Reading mutations in a minibinder against a YolD-like protein

The target is a YolD-like family protein from Bhargavaea, possibly a single domain of it: MLPEHLRELRKWQAEDDLVKQPDLSEWDLRQIQQEIDRAIRSRELTEVQTWRDGILHRHTGVIVSADISSQRIRLDEEWIEVAEIVHINVLE

The starting binder is a helical miniprotein: SPSMSREEIYRVMRDIASRAREIAEENGLDEDDIYDIGVELIREYIHEHGHHHHLRRRLLSSFFFFLALRAAN

Computed backbone of the complex, before any changes:
């Protein structure tokens, strides 16, 4: 197999592995916001899943602050854009 | 990509939230109605300004985030 064929195959496989943007309803977005509120008030360990550019990421931590003007929450030391959140669950 | 900045999203969302609250107050409606009014105003904004990248999700998420956090405090 020629090297350029292998690179083309790997590129094709990587693009095929991308996750389509989750189609969140208004109800889903309201539920996400309610769980954010719960996580902020409880200060409990929280799992947050985000989607960006075809990739899902999982984050686990405590929501220690929120920035309304930039629409972000701070999960431990990491800022997360609220609009990228596709699932959130306060653990225990 | 040709998307709105975080500042621009916040301004648009804040204007929509302010208008939704005004409409609710003028009609004697409650907080749940502010949410529904705001969603309708967001739909109108998107219809008038086209389909910017992820605009619906960004405006709705920002709107719910803004209302919930201000109400919680």
């Amino acid at each position: 197999m020629l090297p350029e064929h292998l690179r083309e195959l790997r590129k094709w496989q990587a693009e095929d592995d991308l996750v389509k943007q989750p189609d969140l309803s208004e109800w889903d977005l309201r539920q996400i916001q309610q769980e954010i509120d719960r996580a902020i008030r409880s200060r409990e360990l929280t799992e947050v899943q985000t989607w960006r550019d075809g990739i899902l990421h999982r984050h686990t931590g405590v929501i220690v602050s929120a920035d309304i003007s930039s629409q972000r929450i701070r999960l431990d030391e990491e800022w997360i854009e609220v609009a990228e959140i596709v699932h959130i669950n306060v653990l225990e | 990509s040709p998307s709105m900045s975080r500042e621009e999203i916040y301004r648009v969302m804040r204007d929509i939230a302010s208008r939704a609250r005004e409409i609710a107050e003028e009609n004697g409606l409650d907080e749940d109605d502010i949410y529904d009014i705001g969603v309708e105003l967001i739909r109108e904004y998107i219809h008038e300004h086209g389909h910017h990248h992820h605009l619906r999700r960004r405006l709705l998420s920002s709107f719910f985030f803004f209302l919930a956090l201000r109400a919680a405090n």

The site on the target combines a helical face running from E26 to R41, the loop from Q21 to S25 before it, and a stretch of strands and turns that includes I68, Q71, V82 and A83. The binder lays its third helix across this surface, with its first two helices touching the edges. All structures and outcomes here come from computer prediction, and none has been checked by experiment. Every mutation is in the binder, and each variant is built on and compared with the running best, initially the starting binder.

In the third helix, R57 hydrogen-bonds to the backbone of the target's A83 and E84, S61 sits against the target's V82 and A83, and F64 covers the target's L29, R30 and Q33. Is R57M+S61W+F64L predicted to bind worse? Yes, far worse, and no reliable complex emerges. Methionine cannot make arginine's hydrogen bonds, and tryptophan may be too large for serine's place, but the three effects cannot be separated.

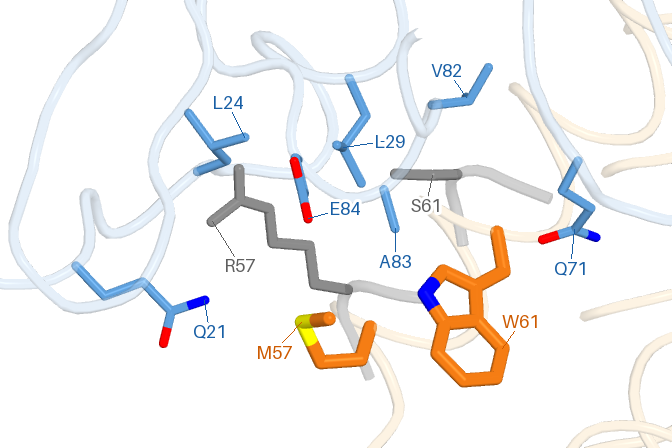
R57M and S61W near the target's V82, A83 and E84, with old side chains gray, new ones orange and target residues blue. Each close-up shows one of several predicted models, with close polar atoms joined by dashes; a bond that most other predictions lack is treated as absent in the text.

The binder's A68 rests against the target's Q33. Is the binder improved by A68G? It appears so: predicted binding rises, and this becomes the running best. Glycine only grazes the target's D37, while the binder's I9 now reaches the target's Q71 and its F65 the target's R72. Glycine usually destabilizes a helix, but losing the methyl group may let this one settle more comfortably on the target.

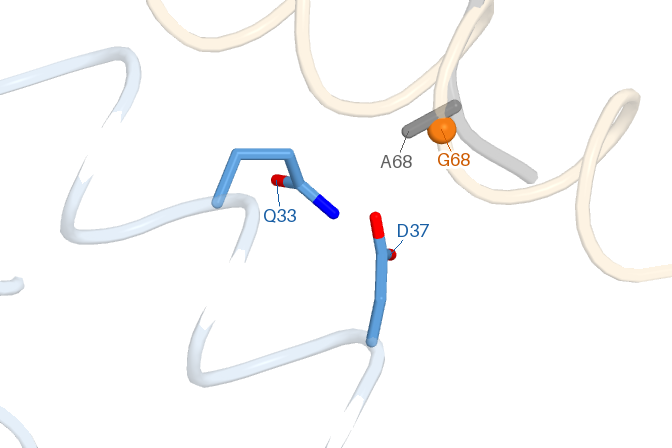
A68G beside the target's Q33 and D37.

The binder's L55 has no lasting target contact, whereas F65 touches the target's Q33, A66, I68, Q71, R72, I73 and V82. Should you prioritize L55V+F65L? There is no particular reason to, as predicted binding is about the same. V55 stays out of contact, and L65 keeps the target's Q33, I68, Q71 and V82. A smaller hydrophobic side chain seems sufficient here, though neither mutation is kept.

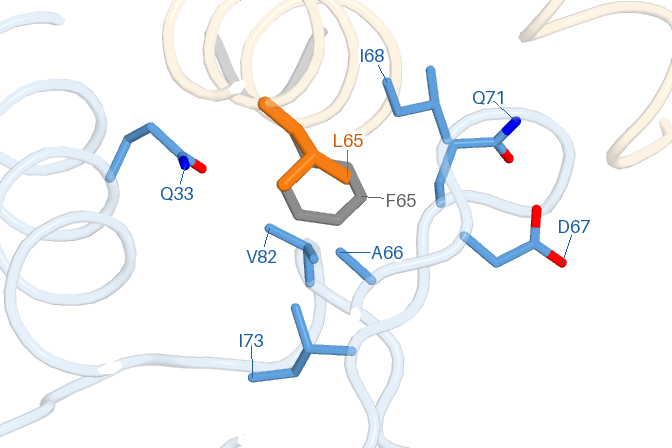
F65L among the target's Q33, I68, Q71 and V82.

V39, in the binder's second helix, leans on the target's E26. Should V39A go into an affinity-maturation round? It is optional, since modelled binding seems unaffected. Alanine hardly reaches that glutamate, which suggests that the valine contact contributes little.

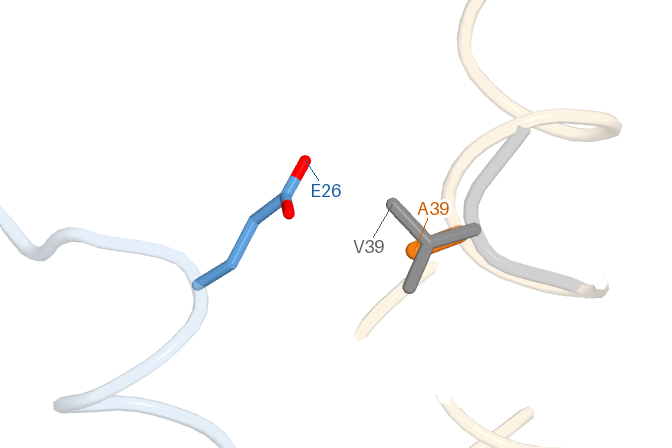
V39A next to the target's E26.

The running best still has the broadly connected F65, and its A72, farther along the same helix, makes no steady contact. Would F65L+A72L be a gain or a loss? A predicted gain, and the pair joins A68G in the running best. L65 touches the target's Q33, I68 and Q71, while L72 reaches the target's D37, I40 and R41. Leucine can pack against both the isoleucine and the carbon stems of its charged neighbors. Since F65L made little difference alongside L55V, this added patch is the likelier explanation, although A72L is not tested alone.

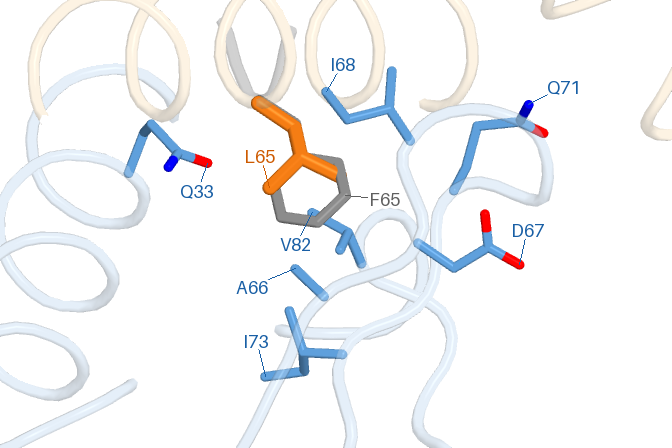
F65L with the target's Q33, A66, I68 and Q71.

The binder's D32 has no steady partner, and L60 lies against the target's L29. Is D32E+L60I expected to bind worse? No, about equally, so the running best stands. The longer E32 forms a salt bridge with the target's R30, and I60 keeps the leucine contact. An exposed salt bridge competes with water, which may explain why no benefit shows.

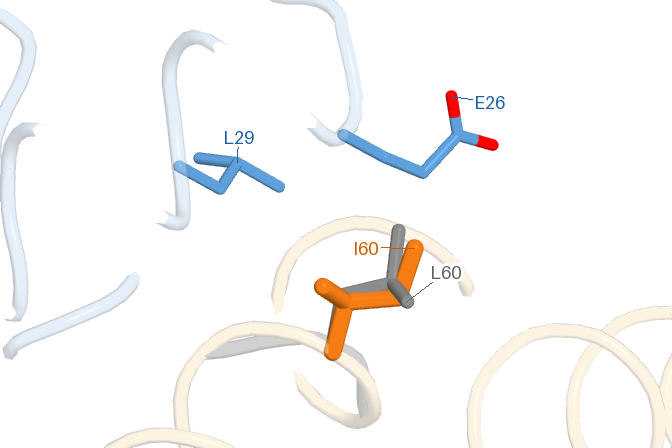
L60I near the target's E26 and L29.

H49, in the binder's second helix, makes no persistent contact with the target. Does H49N improve the binder? It appears not; predicted binding hardly moves. Asparagine finds no partner either, as one might expect for a polar swap away from the interface.

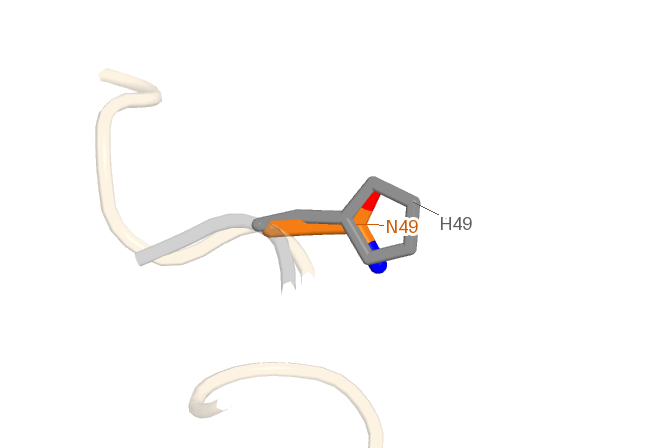
H49N, with no target residue near enough to draw.

By now the binder's R57 hydrogen-bonds to the backbone of the target's P22 and lies along its L24, L29 and A83, while the binder's F64 still covers the target's L29, R30 and Q33. Should you prioritize R57F+F64L? No, deprioritize it: predicted binding falls sharply, with no trustworthy pose. Arginine offers a flexible carbon stem and a hydrogen-bonding tip, a combination phenylalanine lacks. However, both variants that replace R57 also carry F64L, so either position could be responsible.

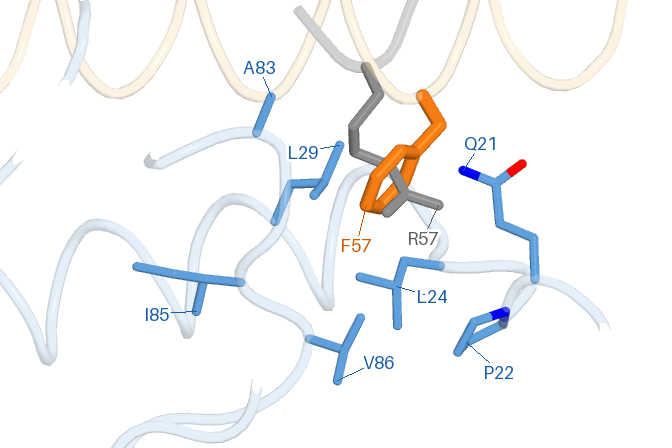
R57F near the target's P22, L24, L29 and A83.

R6, in the binder's first helix, touches the target's S70, makes a backbone hydrogen bond with its Q71 and pairs with its E81, but also sits near its positive R72. Should R6E go into affinity maturation? It is optional, with computed binding essentially level. The first two contacts survive, and glutamate now pairs with the target's R72 while facing its negative E81. Each charge has one attractive and one repulsive neighbor, so the reversal probably trades like for like.

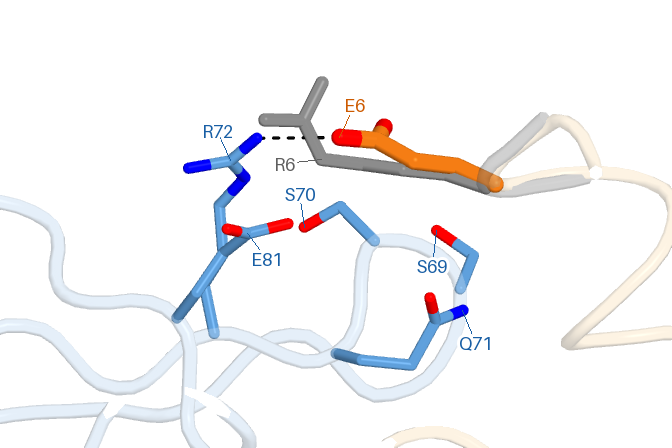
R6E by the target's S70, Q71, R72 and E81.

The binder's S5 has no stable contact, its loop residue H54 brushes the target's Q21 and W51, and its L69 packs against the target's A66 and I68. Would S5T+H54N+L69I be a gain or a loss? The prediction is a gain, and all three enter the running best. T5 remains out of contact, N54 hydrogen-bonds to the target's Q21, and I69 keeps the same partners. The new bond between two amide-bearing residues is a plausible cause, but a better fit of isoleucine could also contribute.

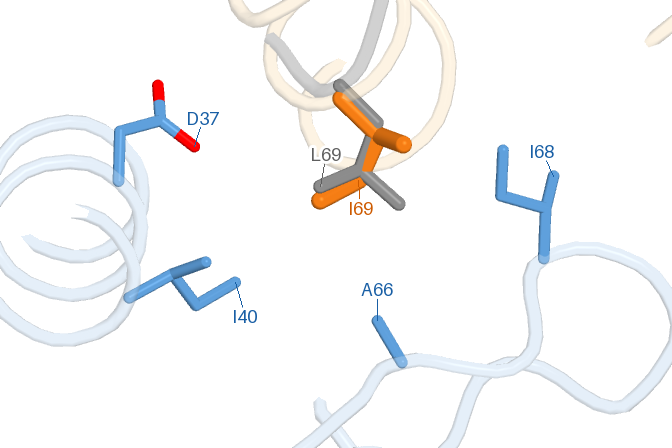
L69I near the target's A66 and I68.

The binder's L60 now touches the target's E26 and L29, and its F66 rests on the target's I68. Is L60I+F66Y predicted to bind worse? No, about equally, and it is not adopted. Both replacements keep their partners, presumably because isoleucine preserves the hydrophobic bulk and tyrosine the aromatic ring.

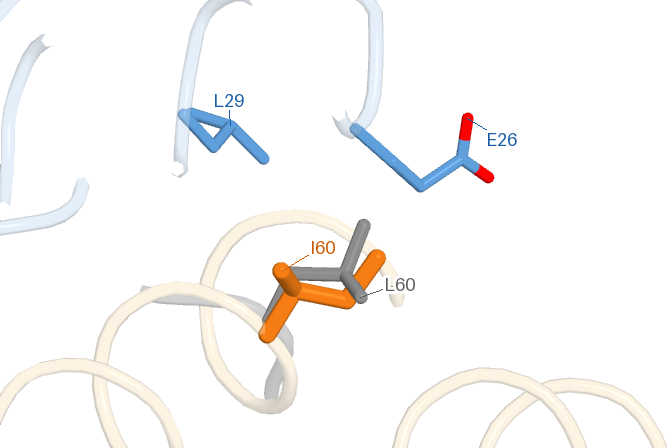
L60I against the target's E26 and L29.

The binder's R43 forms a salt bridge with the target's E26, and S61 fits against the target's V82 and A83. Is the binder improved by R43K+S61H? It appears not; predicted binding is much worse, and no convincing complex forms. Lysine keeps the positive charge, whereas histidine puts a ring where a small side chain sat. Together with the earlier variant containing S61W, this suggests crowding at position 61, though neither mutation is isolated.

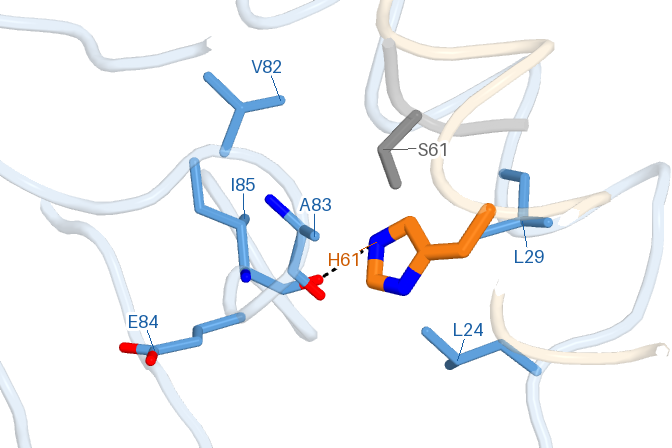
S61H near the target's L24, L29, V82 and A83.

V39 of the binder contacts the target's E26, and F64 spreads over the target's L29, R30 and Q33. Should you prioritize V39I+F64N? There is no particular reason to, because expected binding is about unchanged. I39 only skims the glutamate, while N64 hydrogen-bonds to the backbone of the target's L29 and still touches its Q33. That bond may compensate for lost packing, so an aromatic ring does not seem essential at position 64.

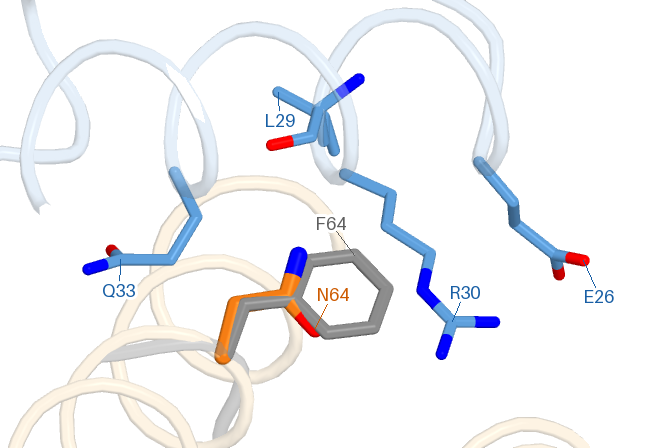
F64N with the target's L29, R30 and Q33.

The running best retains F64 on that same patch, and its L72 lies on the target's D37, I40 and R41. Should F64D+L72H go into affinity maturation? No; it seems to undermine predicted binding severely, leaving no dependable pose. Unlike asparagine, aspartate is charged and cannot donate a side-chain hydrogen bond to a backbone carbonyl. Histidine, meanwhile, is more polar than leucine and may suit the target's I40 poorly. Either or both could account for the drop.

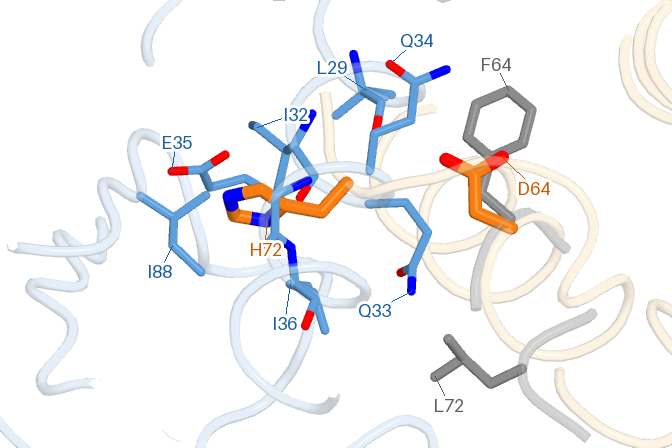
F64D and L72H, with the variant overlaid on the earlier design's pose and the target's L29, I32, Q33 and I36 drawn.

The binder's V39 touches the target's E26, its loop residue H52 has no regular partner, and its F66 meets the target's I68. Would V39A+H52G+F66Y be a gain or a loss? Neither, according to the prediction. A39 nearly loses contact, G52 makes none that lasts, and Y66 stays on the isoleucine. The binder's D36 also picks up a salt bridge with the target's R30, without evident benefit.

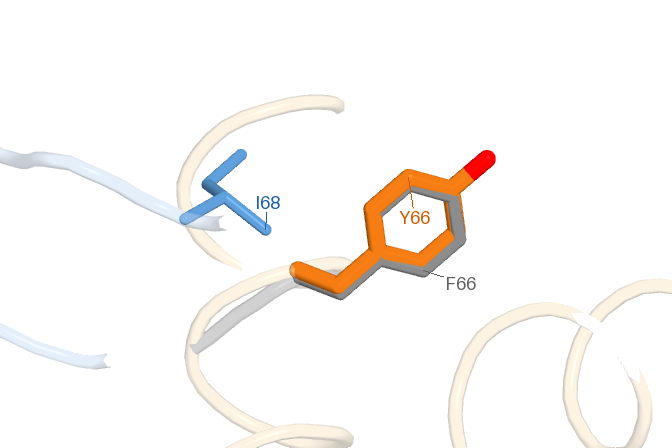
F66Y beside the target's I68.

With F66 still on the target's I68, is F66Y by itself expected to bind worse? No, about equally. The ring contact persists, and the bridge from the binder's D36 to the target's R30 appears again. This single mutation indicates that the extra hydroxyl is tolerated but adds nothing discernible.

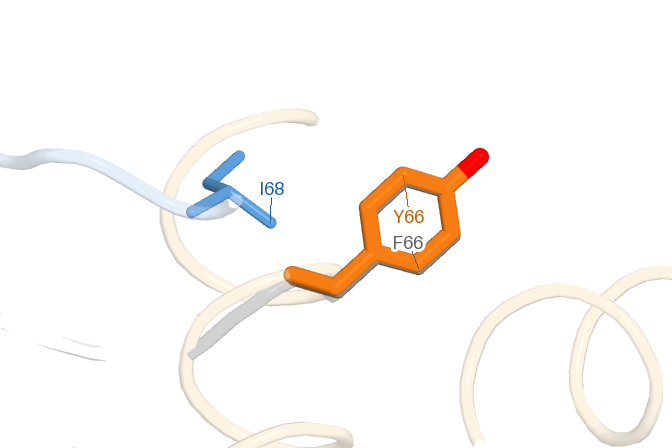
F66Y and the target's I68.

In the running best, D32 now pairs with the target's R30, N54 hydrogen-bonds to the target's Q21, and R58 packs against the target's A83. Is the binder improved by D32E+N54E+R58I? It appears not; modelled binding worsens greatly. All three new residues only graze those partners. The binder's R56 also loses its hydrogen bond to the backbone of the target's L24, and its R6 loses the one with the target's Q71. The changes seem to unsettle the wider interface, and no one mutation can be blamed.

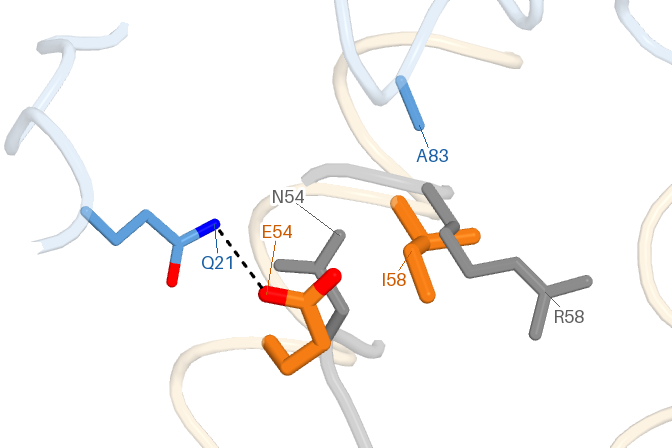
N54E and R58I near the target's Q21 and A83.

The binder's M13 lightly touches the target's I68, N54 bonds to the target's Q21, and S62 just reaches the target's Q71 and V82. Should you prioritize M13E+N54E+S62N? No, deprioritize it, as predicted binding drops steeply and the pose is unreliable. N54E is common to this variant and the previous one, which makes losing the amide a suspect. Yet E13 puts a charge near a hydrophobic target residue, and N62 needs more room than serine, so the cause stays open.

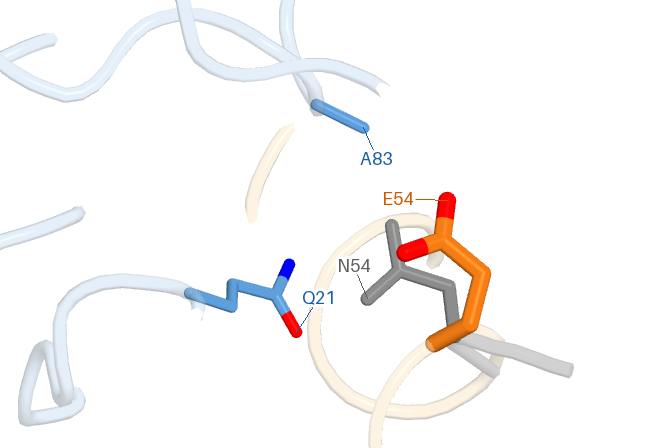
N54E near the target's Q21 and A83, with the variant overlaid on the earlier design's pose.

The binder's D32 is salt-bridged to the target's R30. Should D32E alone go into affinity maturation? It is optional; predicted binding seems unaffected. Glutamate keeps the bridge, so either acid appears to serve. This points toward N54E, R58I or their combination as the trouble in D32E+N54E+R58I.

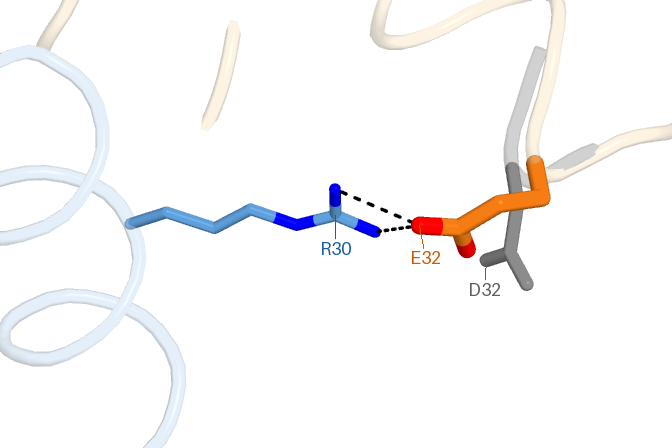
D32E next to the target's R30.

The best design overall carries S5T+H54N+F65L+A68G+L69I+A72L. It is predicted to bind far better than the starting binder, with a confidently modelled interface, and its sequence is: SPSMTREEIYRVMRDIASRAREIAEENGLDEDDIYDIGVELIREYIHEHGHHHNLRRRLLSSFFLFLGIRALN

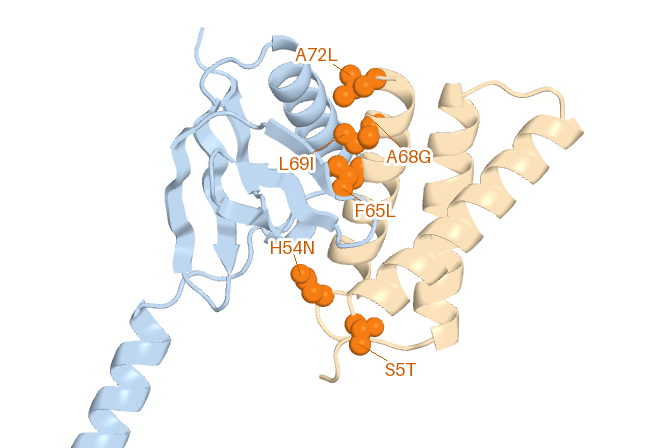
The whole final complex, with the target pale blue, the binder pale orange and side chains that differ from the start as orange spheres.

For this target, the predictions favor a binder whose third helix carries the interface with a row of hydrophobic side chains. Leucine or isoleucine at position 60 covers the target's L29, and leucine or phenylalanine at 65 fills the space among the target's Q33, I68, Q71 and V82. An aromatic ring at 66 and an aliphatic residue at 69 meet the target's I68, and leucine at 72 extends the contact to the target's I40. Position 64 accommodates phenylalanine or asparagine. Between these, small residues are favored: glycine at 68, the only gain traced to a single mutation, and probably serine at 61.

Around that core, the predictions favor keeping N54 for the target's Q21 and the arginines at 56 to 58, which engage the target's P22, L24 and A83. The binder's R43 and an acid at 32 complement the target's E26 and R30, although added salt bridges bring no clear gain, and positions 6, 39 and 49 tolerate the changes tried. The changes to avoid are a bulky ring at 61, a hydrophobic replacement at 57 or 58, glutamate at 54, leucine or aspartate at 64, and histidine at 72. Each appears only in combination with other mutations, so these warnings remain inferences.